Side-chain changes in a nanobody against a bacterial aminotransferase

The nanobody covered a patch of a bacterial aminotransferase where hydrophobic helix and strand residues lay beside loops with exposed backbone and several charges. All structures and binding effects described here were computed, and none was measured in a laboratory.

Target sequence: MLAAPQELLFGKGSALINDKRARTAQTPGGTGALRVAADFLAKNTPVKRVWVSNPSWPNHKSVFNSAGLEVREYNYYDAANHSLDFDALLASLSEAHAGDVVLFHGCCHNPTGIDPTLEQWQTLAQLSVEKGWLPLFDFAYQGFARGLEEDAEGLRAFVALHKELIVASSYSKNFGLYNERVGACTLVAADAETVDCALAR

Starting nanobody: QVQLQESGGGLVQAGGSLRLSCTTSGFKSSIFSASWFRQAPGEEREFVGRIYVSTGETRYADSVKGRFTISRDNAKNTFYLQMNSLKTEDTAVYYCAAKIGFVAPDYWGQGTQVTVSS

Here is the predicted structure of the unmutated complex.
């Protein structure tokens, strides 16, 4: 039996799932999930700006720009040391304001392959709440780094503090030669009534 | 029941000032942001400005920057739009809207008329 998309993201028995704070739509691949998220943001929220890491997956900019959103970059990679430059990341994100979306790679950062530590994820989660950002997780590679549960630690650190976030994820539907990637866009809100109202629009 | 009520509209001469109020009630969750919009007859509704409640940060349309200021009074559950150096182009029905989060729908007031005469 395949695990439900929300259980993969938030864990079996999650209070978020039990309280029905999340709604998930199946999409054509992980790129489809990002397009759904971008269209939702542009149409249904006052969001005008999305922050993506530098470097990032090249299609991030095109997905959000096509929805009419401005894309800005935050610093991520220390090329000299092949590591996350967390101080530079924090400094560049000081320019992100309340009402902005910040895109995070849930694990297996594309293209660097370098992810924040759990402590760094917890710092980002606290800052995101304080600054009034909407986190958007691009979670295409859950399970590829350390395992399904361990790869979700960053997302779950945000879920522990945030009332709202969006996850664009993907997972394999099939095994062997007939691989098909199924995408999912998950919207999390403070309570079931809020998330249901958002989807009715 | 959630309600937003605008007040303070009226007739004012160009170059004058006016302060609009938006009184809120019935919200079960804290307001995340409050916005002002305006609509002239036969035109689409235009964004004027927004305040994010927890940070105090504001944003304004280019057409009103430097002339309009948004503020709030938590004790009175009221948001204000201070409009200075008014122009005839500012004539419109002004609406207050509030959100309890990014994904929640807007709650809207009924609007208040502002008329700027030359």
């Amino acid at each position: 039996m395949l695990a439900a998309p929300q259980e993969l993201l938030f864990g079996k028995g999650s209070a978020l799932i039990n309280d029905k704070r999340a709604r998930t739509a199946q999409t054509p691949g992980g790129t489809g999930a990002l397009r759904v998220a971008a269209d939702f943001l542009a149409k249904n929220t006052p969001v005008k700006r999305v922050w993506v890491s530098n470097p990032s997956w090249p299609n991030h900019k095109s997905v959000f720009n096509s929805a009419g959103l401005e894309v800005r970059e935050y610093n991520y990679y220390d090329a000299a040391n092949h590591s996350l430059d967390f101080d530079a990341l924090l400094a560049s994100l000081s320019e992100a304001h309340a009402g902005d979306v910040v895109l995070f790679h849930g694990c297996c950062h594309n293209p660097t392959g370098i992810d924040p530590t759990l402590e760094q994820w917890q710092t980002l989660a606290q800052l995101s709440v304080e600054k009034g950002w909407l986190p958007l997780f691009d979670f295409a590679y859950q399970g590829f780094a350390r395992g399904l549960e361990e790869d979700a630690e960053g997302l779950r650190a945000f879920v522990a503090l945030h009332k709202e976030l969006i996850v664009a994820s993907s997972y394999s539907k099939n095994f062997g030669l007939y691989n098909e990637r199924v995408g999912a866009c998950t919207l999390v809100a403070a309570d079931a009534e809020t998330v249901d109202c958002a989807l009715a629009r | 029941q959630v309600q937003l009520q605008e007040s303070g509209g009226g007739l004012v001469q160009a170059g004058g000032s006016l302060r609009l109020s938006c009184t809120t009630s019935g919200f079960k969750s804290s307001i995340f942001s409050a916005s002002w919009f305006r609509q002239a007859p036969g035109e689409e509704r235009e964004f004027v400005g927004r305040i994010y409640v927890s940070t105090g940060e504001t944003r304004y349309a280019d057409s009103v920057k430097g002339r309009f200021t948004i503020s709030r009074d938590n004790a009175k559950n009221t948001f204000y739009l201070q409009m200075n150096s008014l122009k005839t182009e500012d004539t419109a029905v002004y609406y207050c809207a509030a959100k309890i989060g990014f994904v929640a729908p807007d709650y809207w007031g009924q609007g208040t008329q502002v008329t700027v005469s030359s």

Residues are numbered sequentially along each chain, not by an antibody scheme. At the start, the binder's CDR2 loop lay against target H97 to D100, while CDR3 reached target F40, L134 and E164. In each round, a script mutated the best design so far, called the parent sequence.

Round 1 introduced S54V/K99R. Binder S54 had no stable contact, and K99 rested on target P46. Predicted binding improved relative to the start, and the variant became the parent sequence. V54 grazed target V129, E130 and G132. R99 kept target P46 and hydrogen-bonded to the backbone of target N44, although it approached the target's positively charged R201. Either mutation could have supplied the gain.

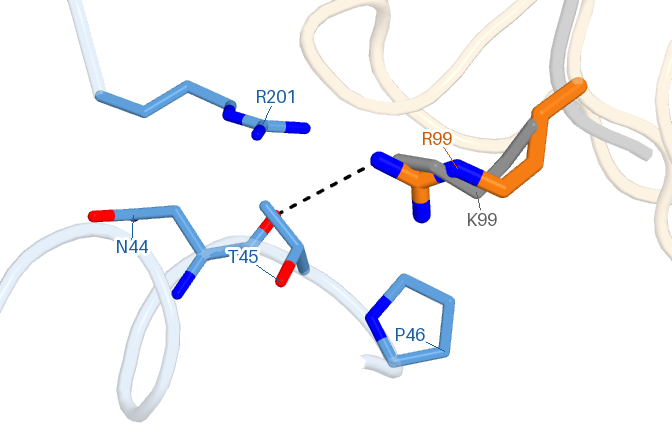
K99R near target N44, T45, P46 and R201, with the old side chain gray, the new one orange and target residues blue. The close-ups each come from a single predicted structure, whose polar contacts are dashed; the text follows the consensus of the predictions, so the two can differ.

Round 2 tried R99P/F102I/V103F. Besides R99 and its hydrogen bond, this replaced F102, which lay against target V47, G99, W133 and L134, and V103, which touched target F40, E164, L187 and A189. Binding-wise, the variant was predicted to be severely impaired. It could not be placed reliably on the target. Proline may have distorted CDR3, but its effect was not isolated.

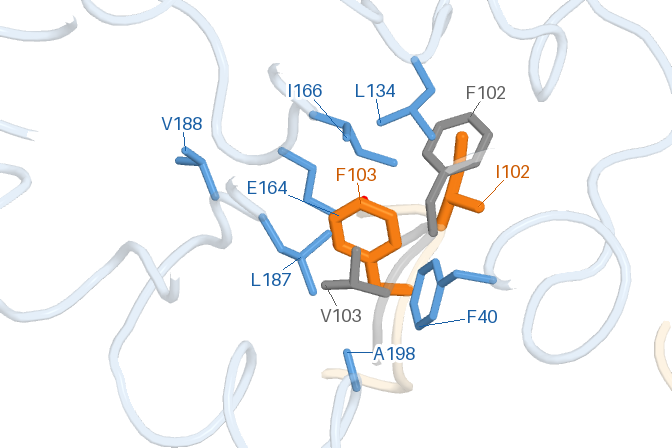
V103F and F102I with target F40, L134, E164 and I166.

Round 3 made R50W/V103H. Binder R50 had leaned on target P46, and V103 had occupied the hydrophobic patch around target F40. Predicted affinity was far lower than that of the parent sequence, and no dependable pose emerged. Burying a polar histidine or accommodating a bulky tryptophan could each have been costly.

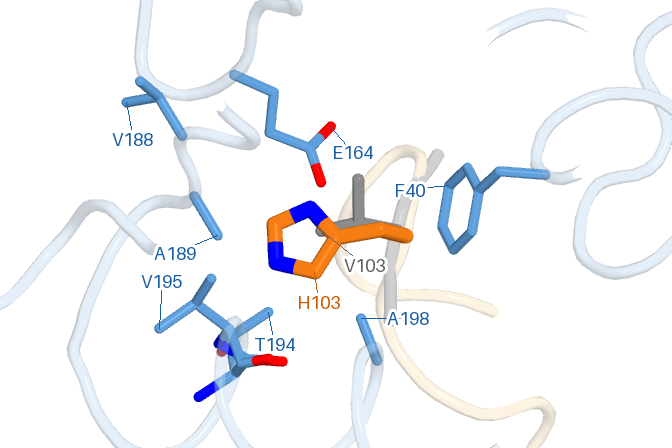
V103H, laid onto the earlier design's pose, with target F40, E164, V188 and A198.

Round 4 tested Y52K/D106P. Binder Y52 had covered target A98 and G99, while D106 only brushed target R201. The computed outcome was a large loss, with the binding position left uncertain. Lysine probably replaced the flat ring poorly, and proline may have strained the base of CDR3.

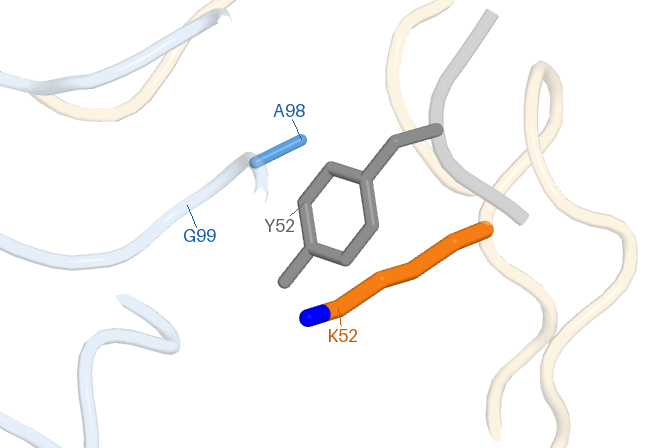
Y52K beside target A98 and G99.

Round 5 changed the same tyrosine in Y52L/R59V. Binder R59, though near target R49, had formed a salt bridge with target D100 and a hydrogen bond to the backbone of target A98. Swapping in the pair was predicted to leave a much weaker binder. There was no trustworthy pose, but removing both the ring and the polar links plausibly loosened CDR2.

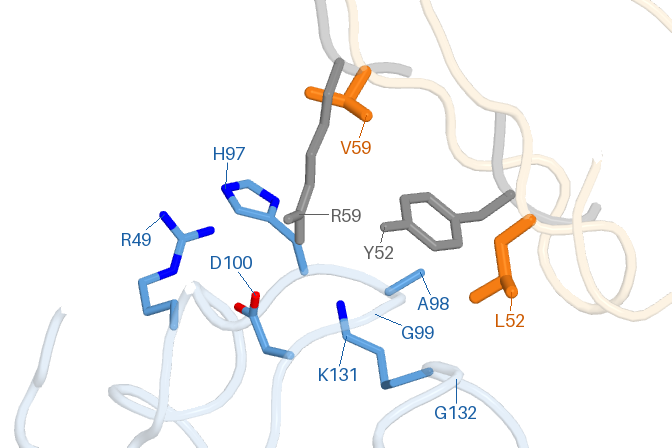
Y52L and R59V with target R49, A98, G99 and D100.

Round 6 introduced V54L/F102V/A104K. Binder V54 and A104 had made only glancing contacts, whereas F102 spanned target V47 to L134. Predicted binding weakened relative to the parent sequence. L54 reached target E130 and K104 hydrogen-bonded to target T194, but V102 kept only target L134 and its backbone bond to target E164. Binder R59 and R99 also lost polar links. The additions apparently did not repay these losses.

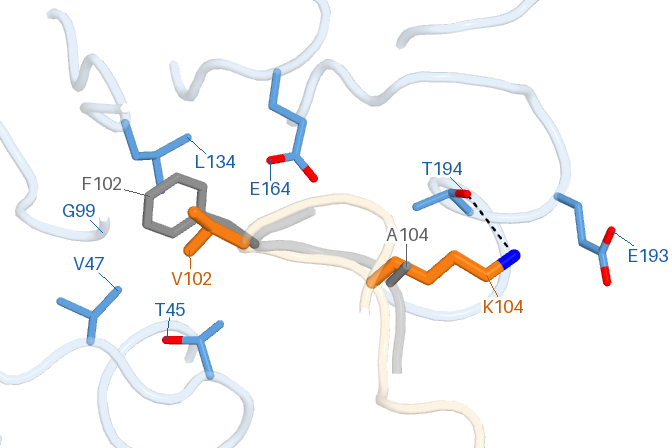
F102V and A104K with target V47, L134, E164 and T194.

Round 7 tried E57S/V103N. Binder E57 had lain against target H97, hydrogen-bonding to it and to the backbone of target A98, and V103 had sat by target F40. The variant's modelled binding was badly impaired, and it had no reliable pose. Serine was probably too short to reach as glutamate had, and asparagine's amide likely suited the hydrophobic patch poorly.

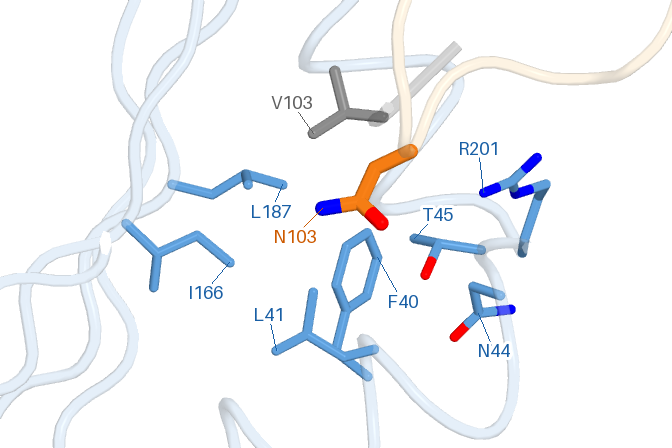
V103N, laid onto the earlier design's pose, with target F40, L41, I166 and L187.

Round 8 made R99K/F102I/V103L, changing the residues that touched target P46, L134 and F40, respectively. Predicted affinity was higher, and this variant became the parent sequence. K99 stayed on target P46 without the bond to target N44, and I102 covered target G99 and L134. L103 kept target F40 and the backbone bonds to target E164 and R201, while trading target L187 and A189 for L134 and I166. Binder F32 also settled against target G132. Leucine's longer reach may have filled the patch better, though the three mutations were not separated.

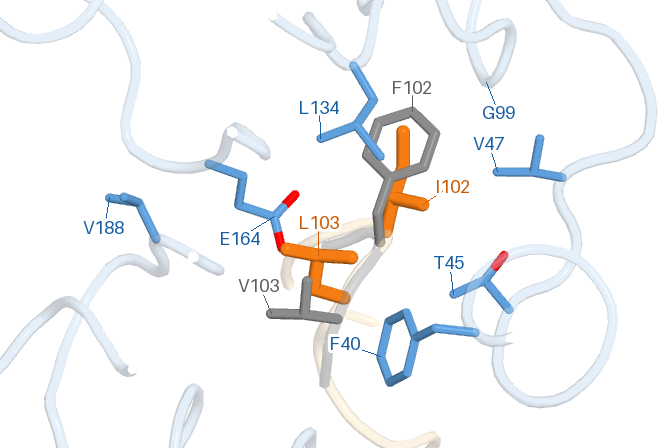
V103L and F102I with target F40, G99, L134 and E164.

Round 9 tested F32Y/L103W. Binder F32 had touched target G132, and L103 had nestled among target F40, L134 and I166. Against the new parent sequence, the predicted outcome was a large loss. Y32 only skimmed the target. W103 spread to target L41, T45, L187, A189 and A198 and bonded to the backbone of target V188, but gave up leucine's backbone bonds. Binder K99 left target P46, and I102 left target G99. The indole may have wedged the loop out of position despite touching more surface.

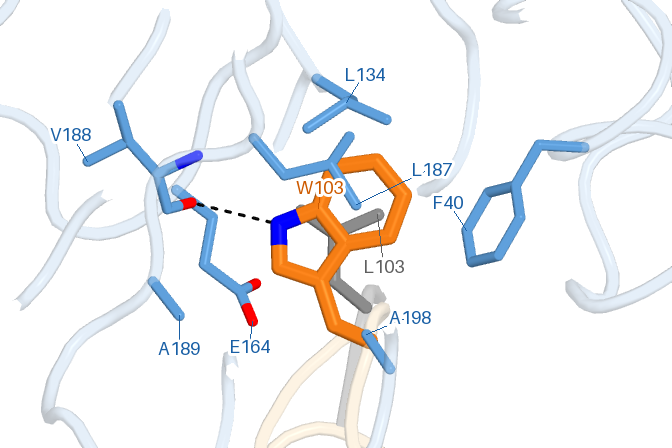
L103W with target F40, L134, E164 and V188.

Round 10 introduced I102K/L103I/A104V. Binder I102 and L103 had shared target L134, and A104 had grazed target E164, T194 and R201. Predicted binding weakened sharply. K102 bonded to the backbone of target W133 and V104 met target T194, but I103 lacked leucine's contact with target I166 and its bond to target R201. Binder F32 and Y52 slipped off target G132 and G99. A charge beside target L134, or altered branching at binder position 103, may have been responsible.

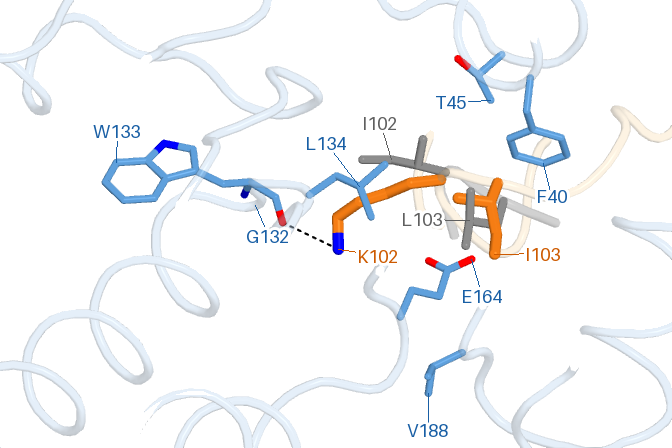
L103I and I102K with target F40, W133, L134 and E164.

Round 11 tried E57G/L103H, replacing the binder's partners for target H97 and F40. In binding terms, the variant was predicted to be greatly impaired, and its placement was unresolved. As in round 7, losing CDR2 hydrogen bonds coincided with putting a polar group in the hydrophobic patch, so either could explain the result.

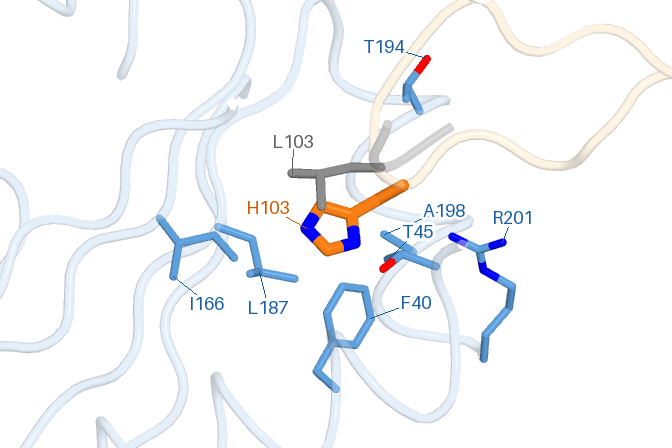
L103H, laid onto the earlier design's pose, with target F40, I166, L187 and A198.

Round 12 changed the same positions with E57D/L103F. E57 had bonded to target H97 and A98, and L103 to target E164 and R201. Computed affinity was lower than that of the parent sequence. D57, one carbon shorter, lost its hydrogen bonds, suggesting that charge could not substitute for reach. F103 added target L165, L187 and V188 but lost the bond to target R201. Binder F32 and I102 also shed contacts, perhaps because the ring displaced the loop.

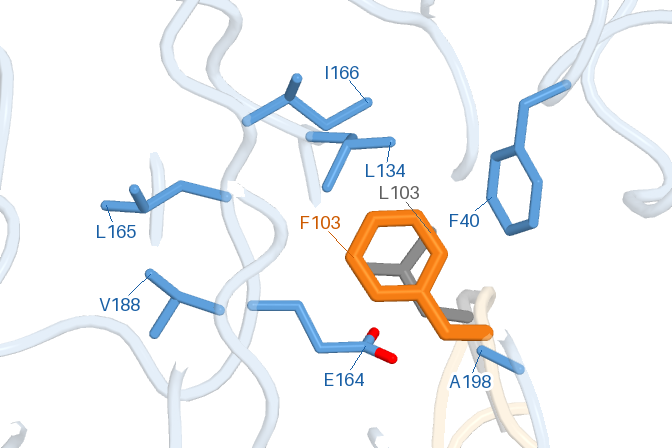
L103F with target F40, L134, L165, I166 and V188.

Round 13 tested R50V/V54H/I102Y. Binder R50 had rested on target P46, V54 had hovered by target E130, and I102 had touched target G99 and L134. The predicted result was a heavy loss. V50 made no lasting contact, and H54 remained peripheral. Y102 bonded to the backbone of target G99 and G132, but binder L103 lost target L134 and I166, and binder F32 lost target G132. The tyrosine may have gained its bonds at its neighbours' expense, and shortening R50 could also have hurt.

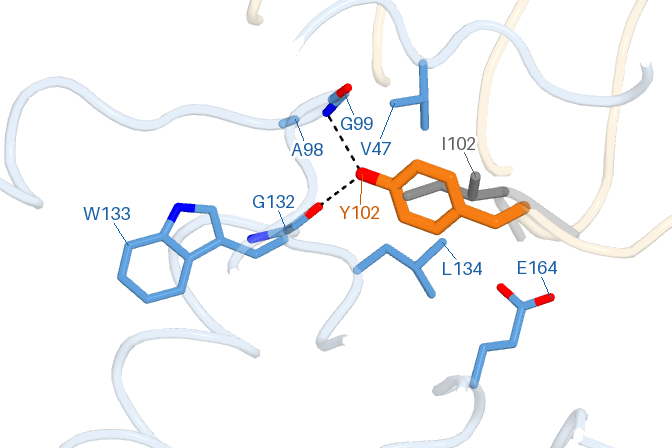
I102Y with target V47, G99, G132 and L134.

Round 14 made F32Y/K99R. Binder F32 had lain on target G132, and K99 on target P46 near R201. Swapping in these residues gave a stronger predicted binder, which became the parent sequence. Y32 kept its packing and added hydrogen bonds to the backbone of target G99 and G132, while R99 had the same contacts as lysine. The new hydroxyl was therefore a plausible source of the gain, though it was not tested alone. The result also suggested that tryptophan had been the main problem in round 9.

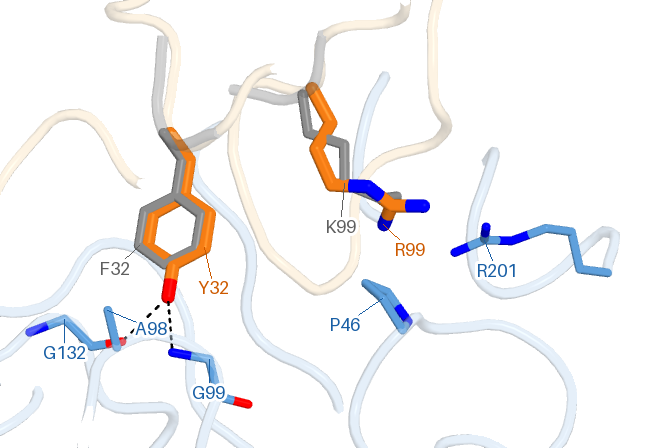
F32Y and K99R with target P46, G99, G132 and R201.

Round 15 introduced E57P/R99Y. Binder E57 had held target H97 and A98, and R99 had leaned on target P46. Predicted binding weakened greatly, and no convincing pose was found. Proline could not supply glutamate's hydrogen bonds and may have bent CDR2, while a rigid ring may have fitted poorly at binder position 99.

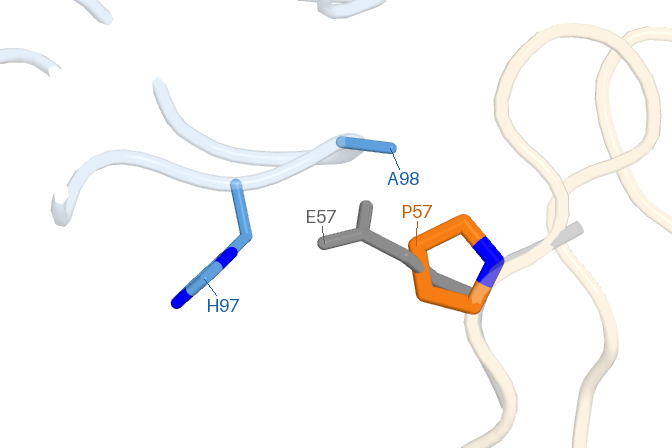
E57P, laid onto the earlier design's pose, with target H97 and A98.

Round 16 tried R99F/A104L. Binder R99 had touched target P46, and A104 had skimmed target E164, T194 and R201. Binding-wise, this variant was expected to be strongly impaired. L104 pressed against target E164 and T194, but F99 found no stable partner. Losing the flexible side chain on target P46, or crowding at binder position 104, may have outweighed the added packing.

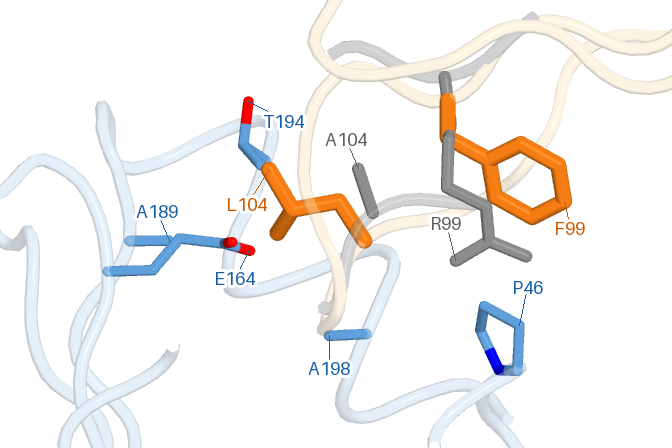
A104L and R99F with target P46, E164 and T194.

The best design overall came from round 14 and was predicted to bind far better than the start, with a confidently modelled interface. It carried F32Y/S54V/K99R/F102I/V103L.

Final nanobody: QVQLQESGGGLVQAGGSLRLSCTTSGFKSSIYSASWFRQAPGEEREFVGRIYVVTGETRYADSVKGRFTISRDNAKNTFYLQMNSLKTEDTAVYYCAARIGILAPDYWGQGTQVTVSS

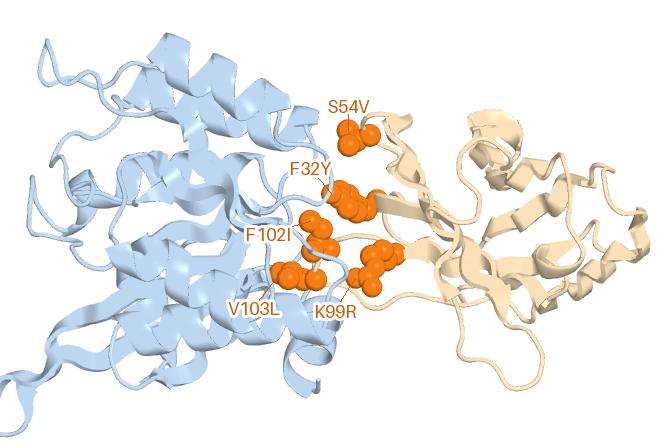
The final complex, with the target pale blue, the binder pale orange and side chains that differ from the start as orange spheres.

The predictions favored a binder anchored by medium-sized aliphatic side chains in CDR3. Isoleucine at 102 lay against target T45, G99 and L134, leucine at 103 lay against target F40, L134 and I166, and both formed backbone hydrogen bonds with target E164. Around them, the favored design had a tyrosine at 32 bonding to the target backbone at G99 and G132, an aromatic ring at 52 over target A98 and G99, and a glutamate at 57 long enough to reach target H97. Long, flexible basic residues at 50 and 99 covered target P46, while binder T55 and P105 touched target K131 and C197.

The predictions disfavored variants with polar or aromatic residues at 103, lysine at 102, larger residues at 104, rings at 99, or shorter side chains at 57. Because mutations always came in groups, these preferences remained inferences. Across the series, extra contacts at one position tended not to help when neighbouring residues lost their packing or hydrogen bonds.